# Nanobody substitutions at the surface of TusB

The surface covered by the nanobody comprised one side of a helix, the strands beside it and an adjoining loop. It belonged to TusB, a sulfurtransferase complex subunit from Moraxellaceae, and mixed exposed hydrophobic side chains with polar groups. All structures and effects on binding were computed rather than measured.

Target sequence: MSTISTSTLHQLCHAPSLWTNCINQIGALWQPNDALLLLGSAAQGVHDPRLNAFKIVYVLQADLDILGITTDQIQCKILSYDQWAQLVLSHQRHVTWK

Starting nanobody: QVQLVESGGGLVQAGGSLRLSCAASGFTFRLHNPAWFRRAPGKEREFVAAIDTLFGDTFYTDSVKGRFTISRDHAKNTVSLQMNSLRPEDTAVYYCAAATLHSDGYGEEDFLYWGQGTRVTVSA

Modelled complex:
Amino acid sequence: MSTISTSTLHQLCHAPSLWTNCINQIGALWQPNDALLLLGSAAQGVHDPRLNAFKIVYVLQADLDILGITTDQIQCKILSYDQWAQLVLSHQRHVTWK
Amino acid sequence: QVQLVESGGGLVQAGGSLRLSCAASGFTFRLHNPAWFRRAPGKEREFVAAIDTLFGDTFYTDSVKGRFTISRDHAKNTVSLQMNSLRPEDTAVYYCAAATLHSDGYGEEDFLYWGQGTRVTVSA
């Protein structure tokens, strides 16, 4: 391997009522090996059908707990803080959408 | 500079065992999903085994389930493939590979880093 592949962790902080433009922009910028993580108020949208544009979406257990969201039938993959740190460190770029 | 170096290949009789090792430099397996692929003579490279590091799950192609075990040693920054009950059809060049933690596929296109390969020959 002679070239470093660029990978971006997209951290979406907007509440779902504000997603229309940023979801479209994330999708337009999407590259192989990018990841999408819902943070804070964005965790309210774990069932939002706009997330179907992405194969795998992450969310923090801590944010679900704060919002009182049960984990039954959640499509998103649920991360601990330690797992979040691993995800951050494994990507070369980080973009926060807020 | 990222590098993956495989070792442990060789000639073994059918029914025997072999342990492959892959050492990484320039990155850590703590932050990647390691995998093994193989290329048999005249065939395309195929997925053998992988670890999903975030969740601790292991995955195997059907033909090796129950015979091969992928593992890693964080202290040595290595990943290994224990191959038991070897068959002549396991003869191949075996490649170590690594993907980001969010990878959801096992095709060659899902992996960022590749080793040079180590040859395994299983004789009847």

Residues were numbered sequentially along each chain, without an antibody numbering scheme. Each step made substitutions in the baseline, the best nanobody up to that point, and was compared with it. Substituted residues always belong to the nanobody, and their contact partners to TusB.

## Contacts across the helix and strands

Step 1 was L54I+H102Q. In CDR2, L54 had rested against TusB Y58, Q83 and Q86, with a backbone hydrogen bond to Q83. In CDR3, H102 had touched TusB N33 and bonded to its backbone. Predicted affinity fell. The variant could not be placed reliably, leaving the cause unclear.

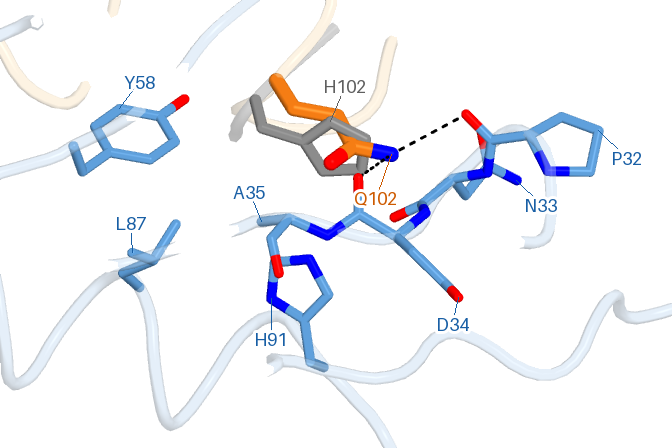
H102Q is shown near TusB N33, Y58 and L87, with the old side chain gray, the new one orange and target residues blue. Dashes in these pictures mark polar contacts in a single prediction; the description keeps to bonds found in a majority of the models.

In step 2, L31W+D104W replaced a CDR1 leucine lying on TusB Q86 and L89 and a CDR3 aspartate lying on I56. The pair was predicted to impair binding. No dependable pose emerged, and the indole rings may have been too bulky.

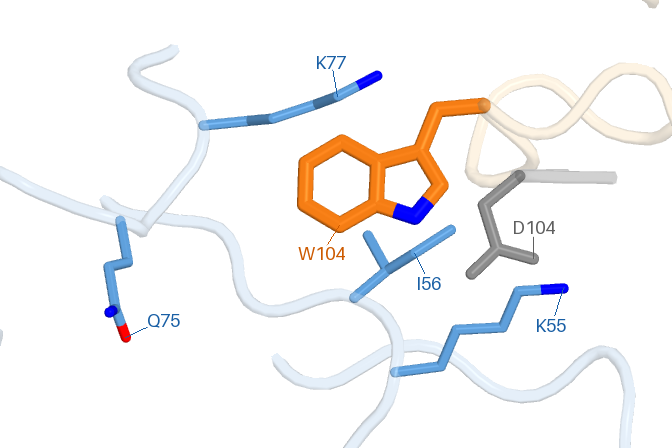
D104W is shown with TusB K55, I56 and K77.

Step 3, R30K+L54W, changed the CDR1 arginine whose backbone bonded to TusB Q86, together with the leucine spanning Y58 and the helix. The variant was inferior by the score, and its position was uncertain. Since lysine retains both backbone and charge, crowding by tryptophan was a plausible but unisolated cause.

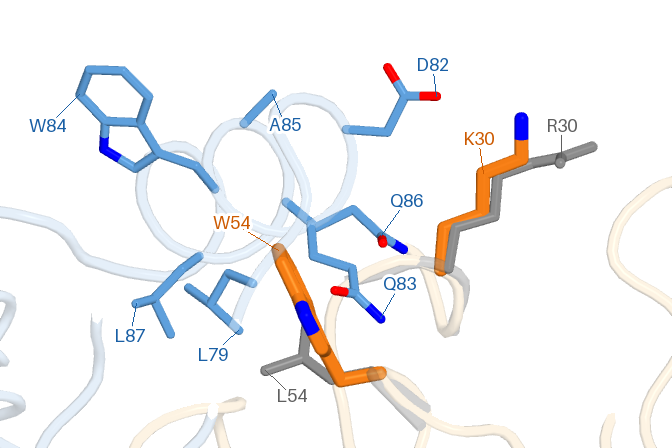
R30K+L54W is overlaid on the baseline pose near TusB L79, Q83 and Q86.

H32W+L101R followed in step 4. H32 had no persistent partner, whereas L101 lay along the TusB helix at Q86, L87 and S90. The predicted effect was negative. Without a reliable complex, the effects of added bulk and added charge could not be distinguished.

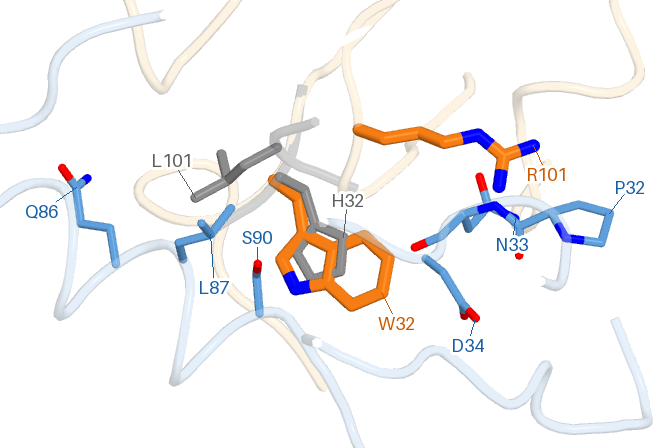
H32W+L101R is overlaid on the baseline pose near TusB N33, L87 and S90.

Step 5, L31F+T100R, enlarged both the leucine on TusB Q86 and L89 and the CDR3 threonine against N33. By the model, this variant was less likely to bind. Its contacts were unresolved, though either larger side chain might have fitted poorly.

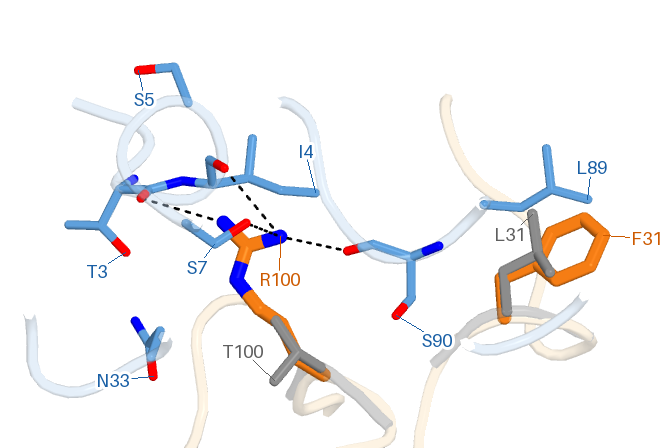
L31F+T100R is shown with TusB S7, N33 and L89.

In step 6, F55M+D104N altered the contacts with the strands, where F55 of CDR2 had covered TusB K77 and L79, and D104 had met I56. Predicted affinity declined, and no trustworthy pose was obtained. The aromatic ring, the negative charge or both may have mattered.

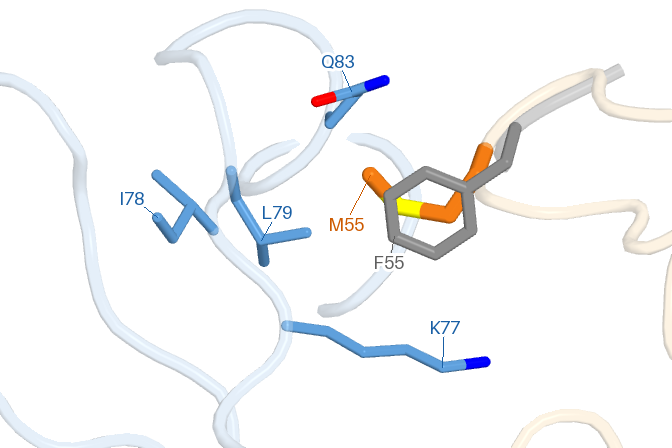
F55M is shown with TusB K77, L79 and Q83.

Step 7 introduced D52K+L54E, reversing the charge of a residue with no stable target contact and adding a charge against TusB Y58, Q83 and Q86. This was predicted to impair binding. The geometry remained uncertain, but burying a carboxylate in place of leucine would be expected to carry a desolvation cost.

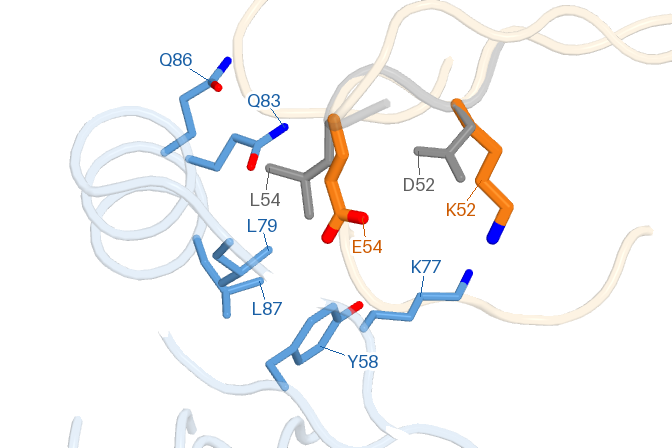
D52K+L54E is overlaid on the baseline pose near TusB Y58, Q83 and Q86.

Step 8, F55Q+L101Q, put amides in place of the ring on TusB K77 and L79 and the leucine on Q86, L87 and S90. The result was inferior by the score and had no well-defined pose. Loss of hydrophobic surface offered one explanation.

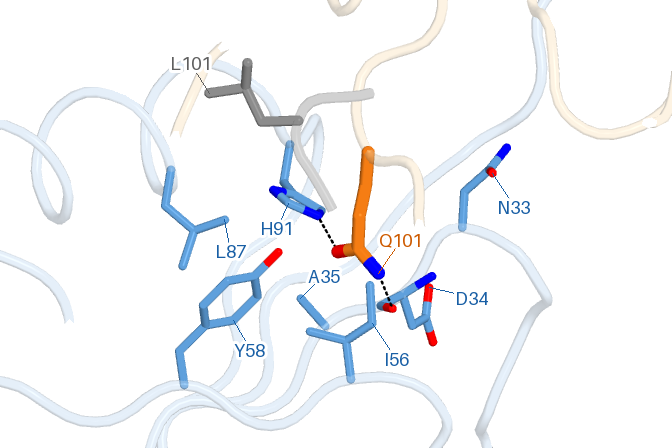
L101Q is shown with TusB N33, Y58 and L87.

## CDR3 and the surroundings of TusB N33

Step 9 applied L101S+H102Y to the starting design, which was still the baseline. The old residues had contacted the TusB helix and N33, respectively. Predicted affinity was essentially unchanged, and the baseline was kept. S101 formed hydrogen bonds with TusB N33, Y102 only grazed I56, and nanobody F55 gained contact with Q83. These interactions may have offset those lost, suggesting that leucine was not essential at position 101.

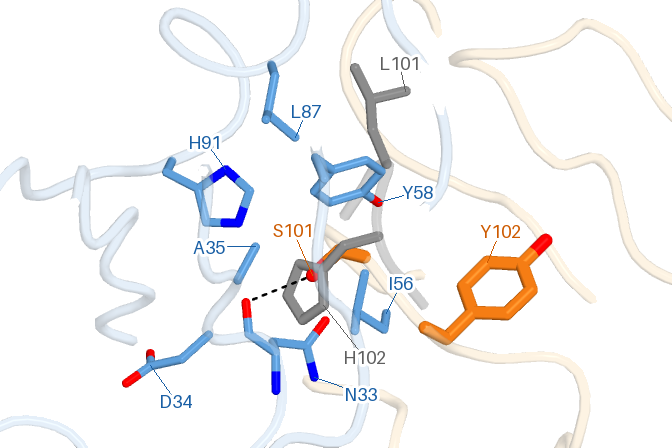
L101S+H102Y is shown with TusB N33, I56 and L87.

In step 10, T100L+H102I made aliphatic the polar residues that had touched TusB N33. The predicted effect was negative, and the nanobody could not be positioned with confidence. Removing side-chain hydrogen bonding from both positions may have been costly, as may the new shapes.

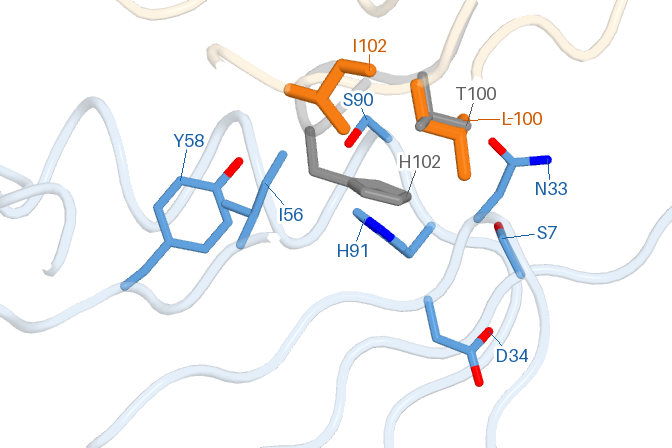
T100L+H102I is shown with TusB N33, Y58 and H91.

Step 11, L31N+T100R, placed an amide where leucine had met TusB Q86 and L89, and arginine where threonine had met N33. The model judged binding less likely and gave no reliable arrangement. T100R was shared with step 5, which cast suspicion on it without isolating it.

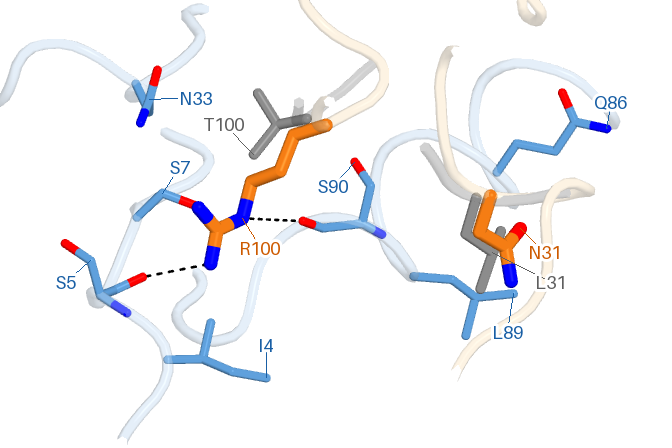
L31N+T100R is shown with TusB N33, Q86 and L89.

Step 12 was R30S+H102V, shortening the arginine whose backbone bonded to TusB Q86 and the histidine that bonded to N33. Predicted affinity rose sharply, and both substitutions entered the baseline. V102 sat against TusB N33 and Y58, while S30 scarcely reached Q86. Elsewhere in the nanobody, T100 gained a hydrogen bond to N33 and L101 lost contact with L87. A compact valine may have seated CDR3 better between loop and strand, although neither substitution was tested alone.

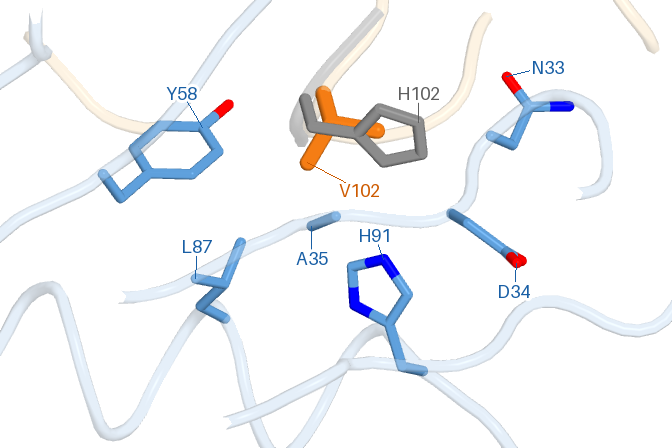
H102V is shown with TusB N33, Y58 and H91.

Step 13 repeated L31N+T100R on this baseline, where L31 touched TusB L89 and T100 both touched and bonded to N33. The variant was far inferior by the score. No credible pose remained, possibly because the hydrophobic contact and the threonine's hydrogen bond were removed together.

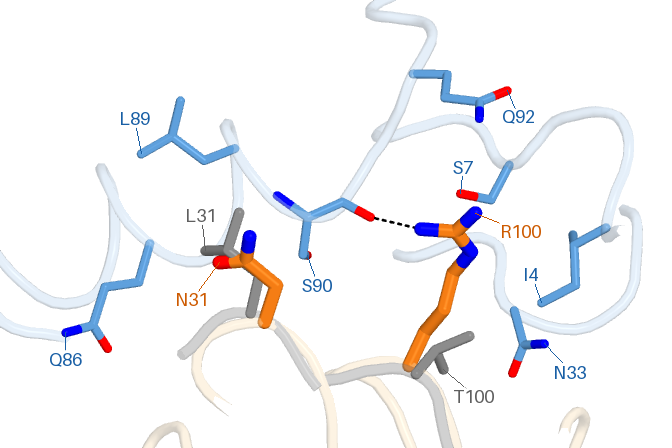
L31N+T100R is shown with TusB S7, N33 and L89.

In step 14, T53L+V102Y enlarged a CDR2 threonine that brushed TusB Q86 and the valine against N33 and Y58. The predicted effect was negative. L53 remained marginal, and Y102 only skimmed TusB I56 and K77. The pose shifted: nanobody D110 gained a backbone hydrogen bond to N33 and a salt bridge with TusB K55, while nanobody L101 left Q86 and D104 left I56. Tyrosine seemed not to fit the valine's site, consistent with its peripheral position in step 9.

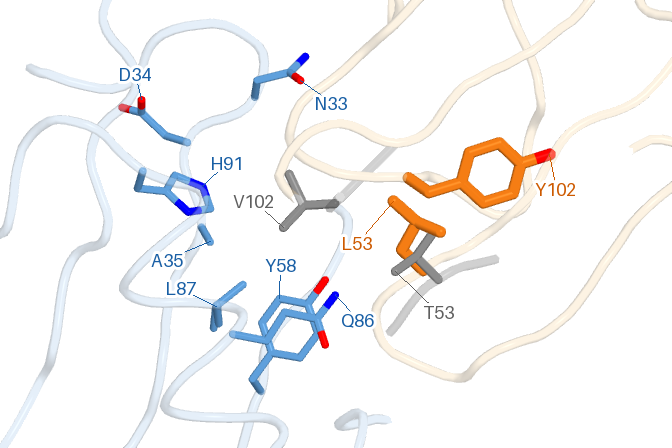
T53L+V102Y is shown with TusB N33, Y58 and Q86.

Step 15, L31E+T100A, again changed the leucine on TusB L89 and the threonine bonded to N33. Predicted affinity fell. E31 made only glancing contact with TusB S90, and A100 still touched N33 but lacked the hydrogen bond. Either loss could have accounted for the result.

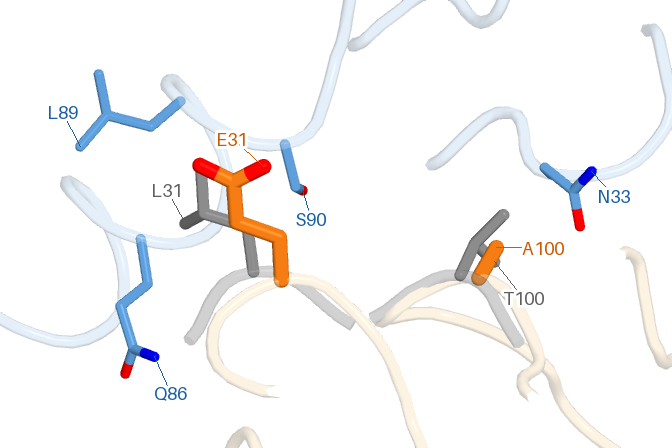
L31E+T100A is shown with TusB N33, L89 and S90.

Step 16 combined T100H+Y113F, replacing the same threonine at TusB N33 and a CDR3 tyrosine without lasting target contact. The pair was predicted to improve binding and was carried forward. H100 lay against TusB N33, S90 and H91 and formed hydrogen bonds to S7 and the backbone of S90, whereas F113 still had no regular partner. The imidazole probably suited this polar niche, though an indirect contribution from F113 was not excluded.

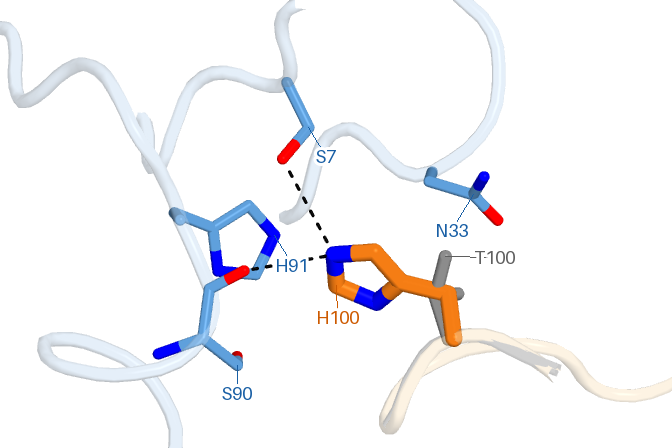
T100H is shown with TusB S7, N33, S90 and H91.

## The strand face and the helix at TusB Q86

Step 17 was F55E+D104V. By then F55 covered TusB Y58, K77, L79 and Q83, and D104 still touched I56. By the model, the variant was much less likely to bind, and its placement was unresolved. Glutamate might have paired with TusB K77, but probably could not replace the ring's broad packing. The share due to D104V was unknown.

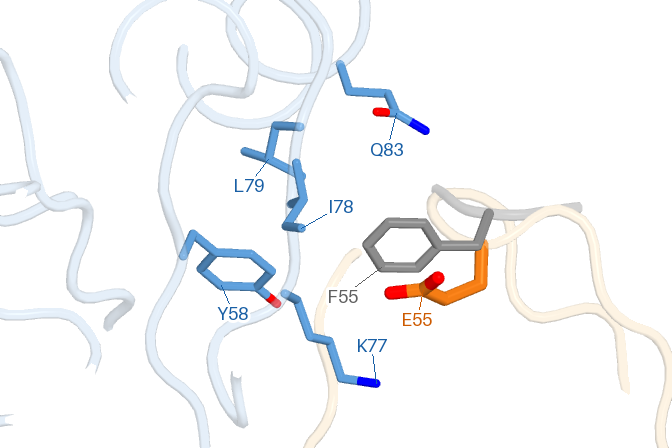
F55E is overlaid on the baseline pose near TusB Y58, K77, L79 and Q83.

In step 18, S30R+L101I restored arginine where serine had lightly touched TusB Q86, and moved the branch point of the side chain on Q86 and S90. The variant was superior by the score and became the baseline. R30 recovered the backbone hydrogen bond to TusB Q86, while I101 retained only the S90 contact. The recovered bond may have helped, which would imply that serine was not the source of the gain in step 12.

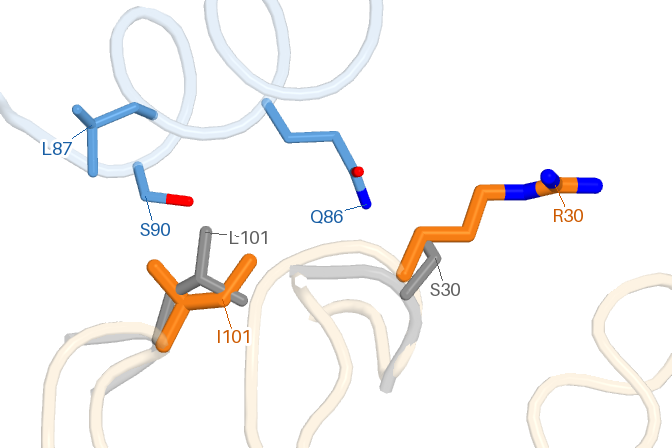
S30R+L101I is shown with TusB Q86, L87 and S90.

## The interface as a whole

The best design, from step 18, carried T100H+L101I+H102V+Y113F relative to the start. Its predicted affinity was far higher, and its interface was modelled with moderate confidence.

Final nanobody: QVQLVESGGGLVQAGGSLRLSCAASGFTFRLHNPAWFRRAPGKEREFVAAIDTLFGDTFYTDSVKGRFTISRDHAKNTVSLQMNSLRPEDTAVYYCAAAHIVSDGYGEEDFLFWGQGTRVTVSA

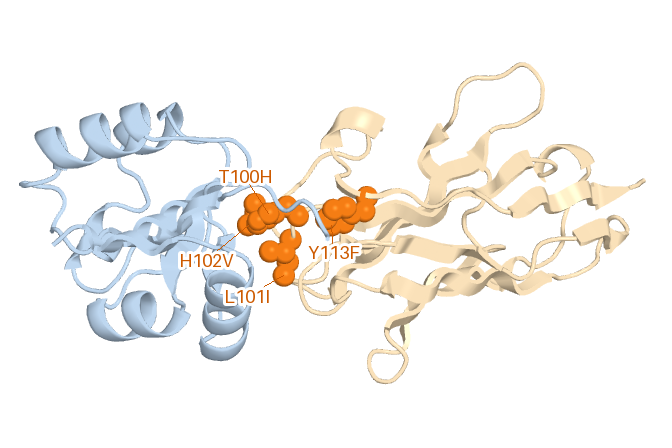
The final complex is shown with TusB pale blue, the nanobody pale orange and side chains differing from the start as orange spheres.

The predictions favored a hydrophobic CDR2, with leucine at 54 and phenylalanine at 55 covering TusB Y58, L79 and Q83. Along the helix, they favored backbone hydrogen bonds from nanobody L54 to Q83 and R30 to Q86, with leucine at 31 against L89. In CDR3, the preferred combination was a hydrogen-bonding histidine at 100 near TusB S7 and S90, isoleucine at 101 against S90, a small hydrophobic valine at 102 between N33 and Y58, and aspartate retained at 104 beside I56.

Because substitutions came in pairs, preferences at single positions remained inferences. Within that limit, the predictions argued against charged or polar replacements at nanobody positions 54 and 55, tryptophan at 54, aromatic or polar residues at 31, arginine at 100 or 101, and a large ring in place of valine at 102.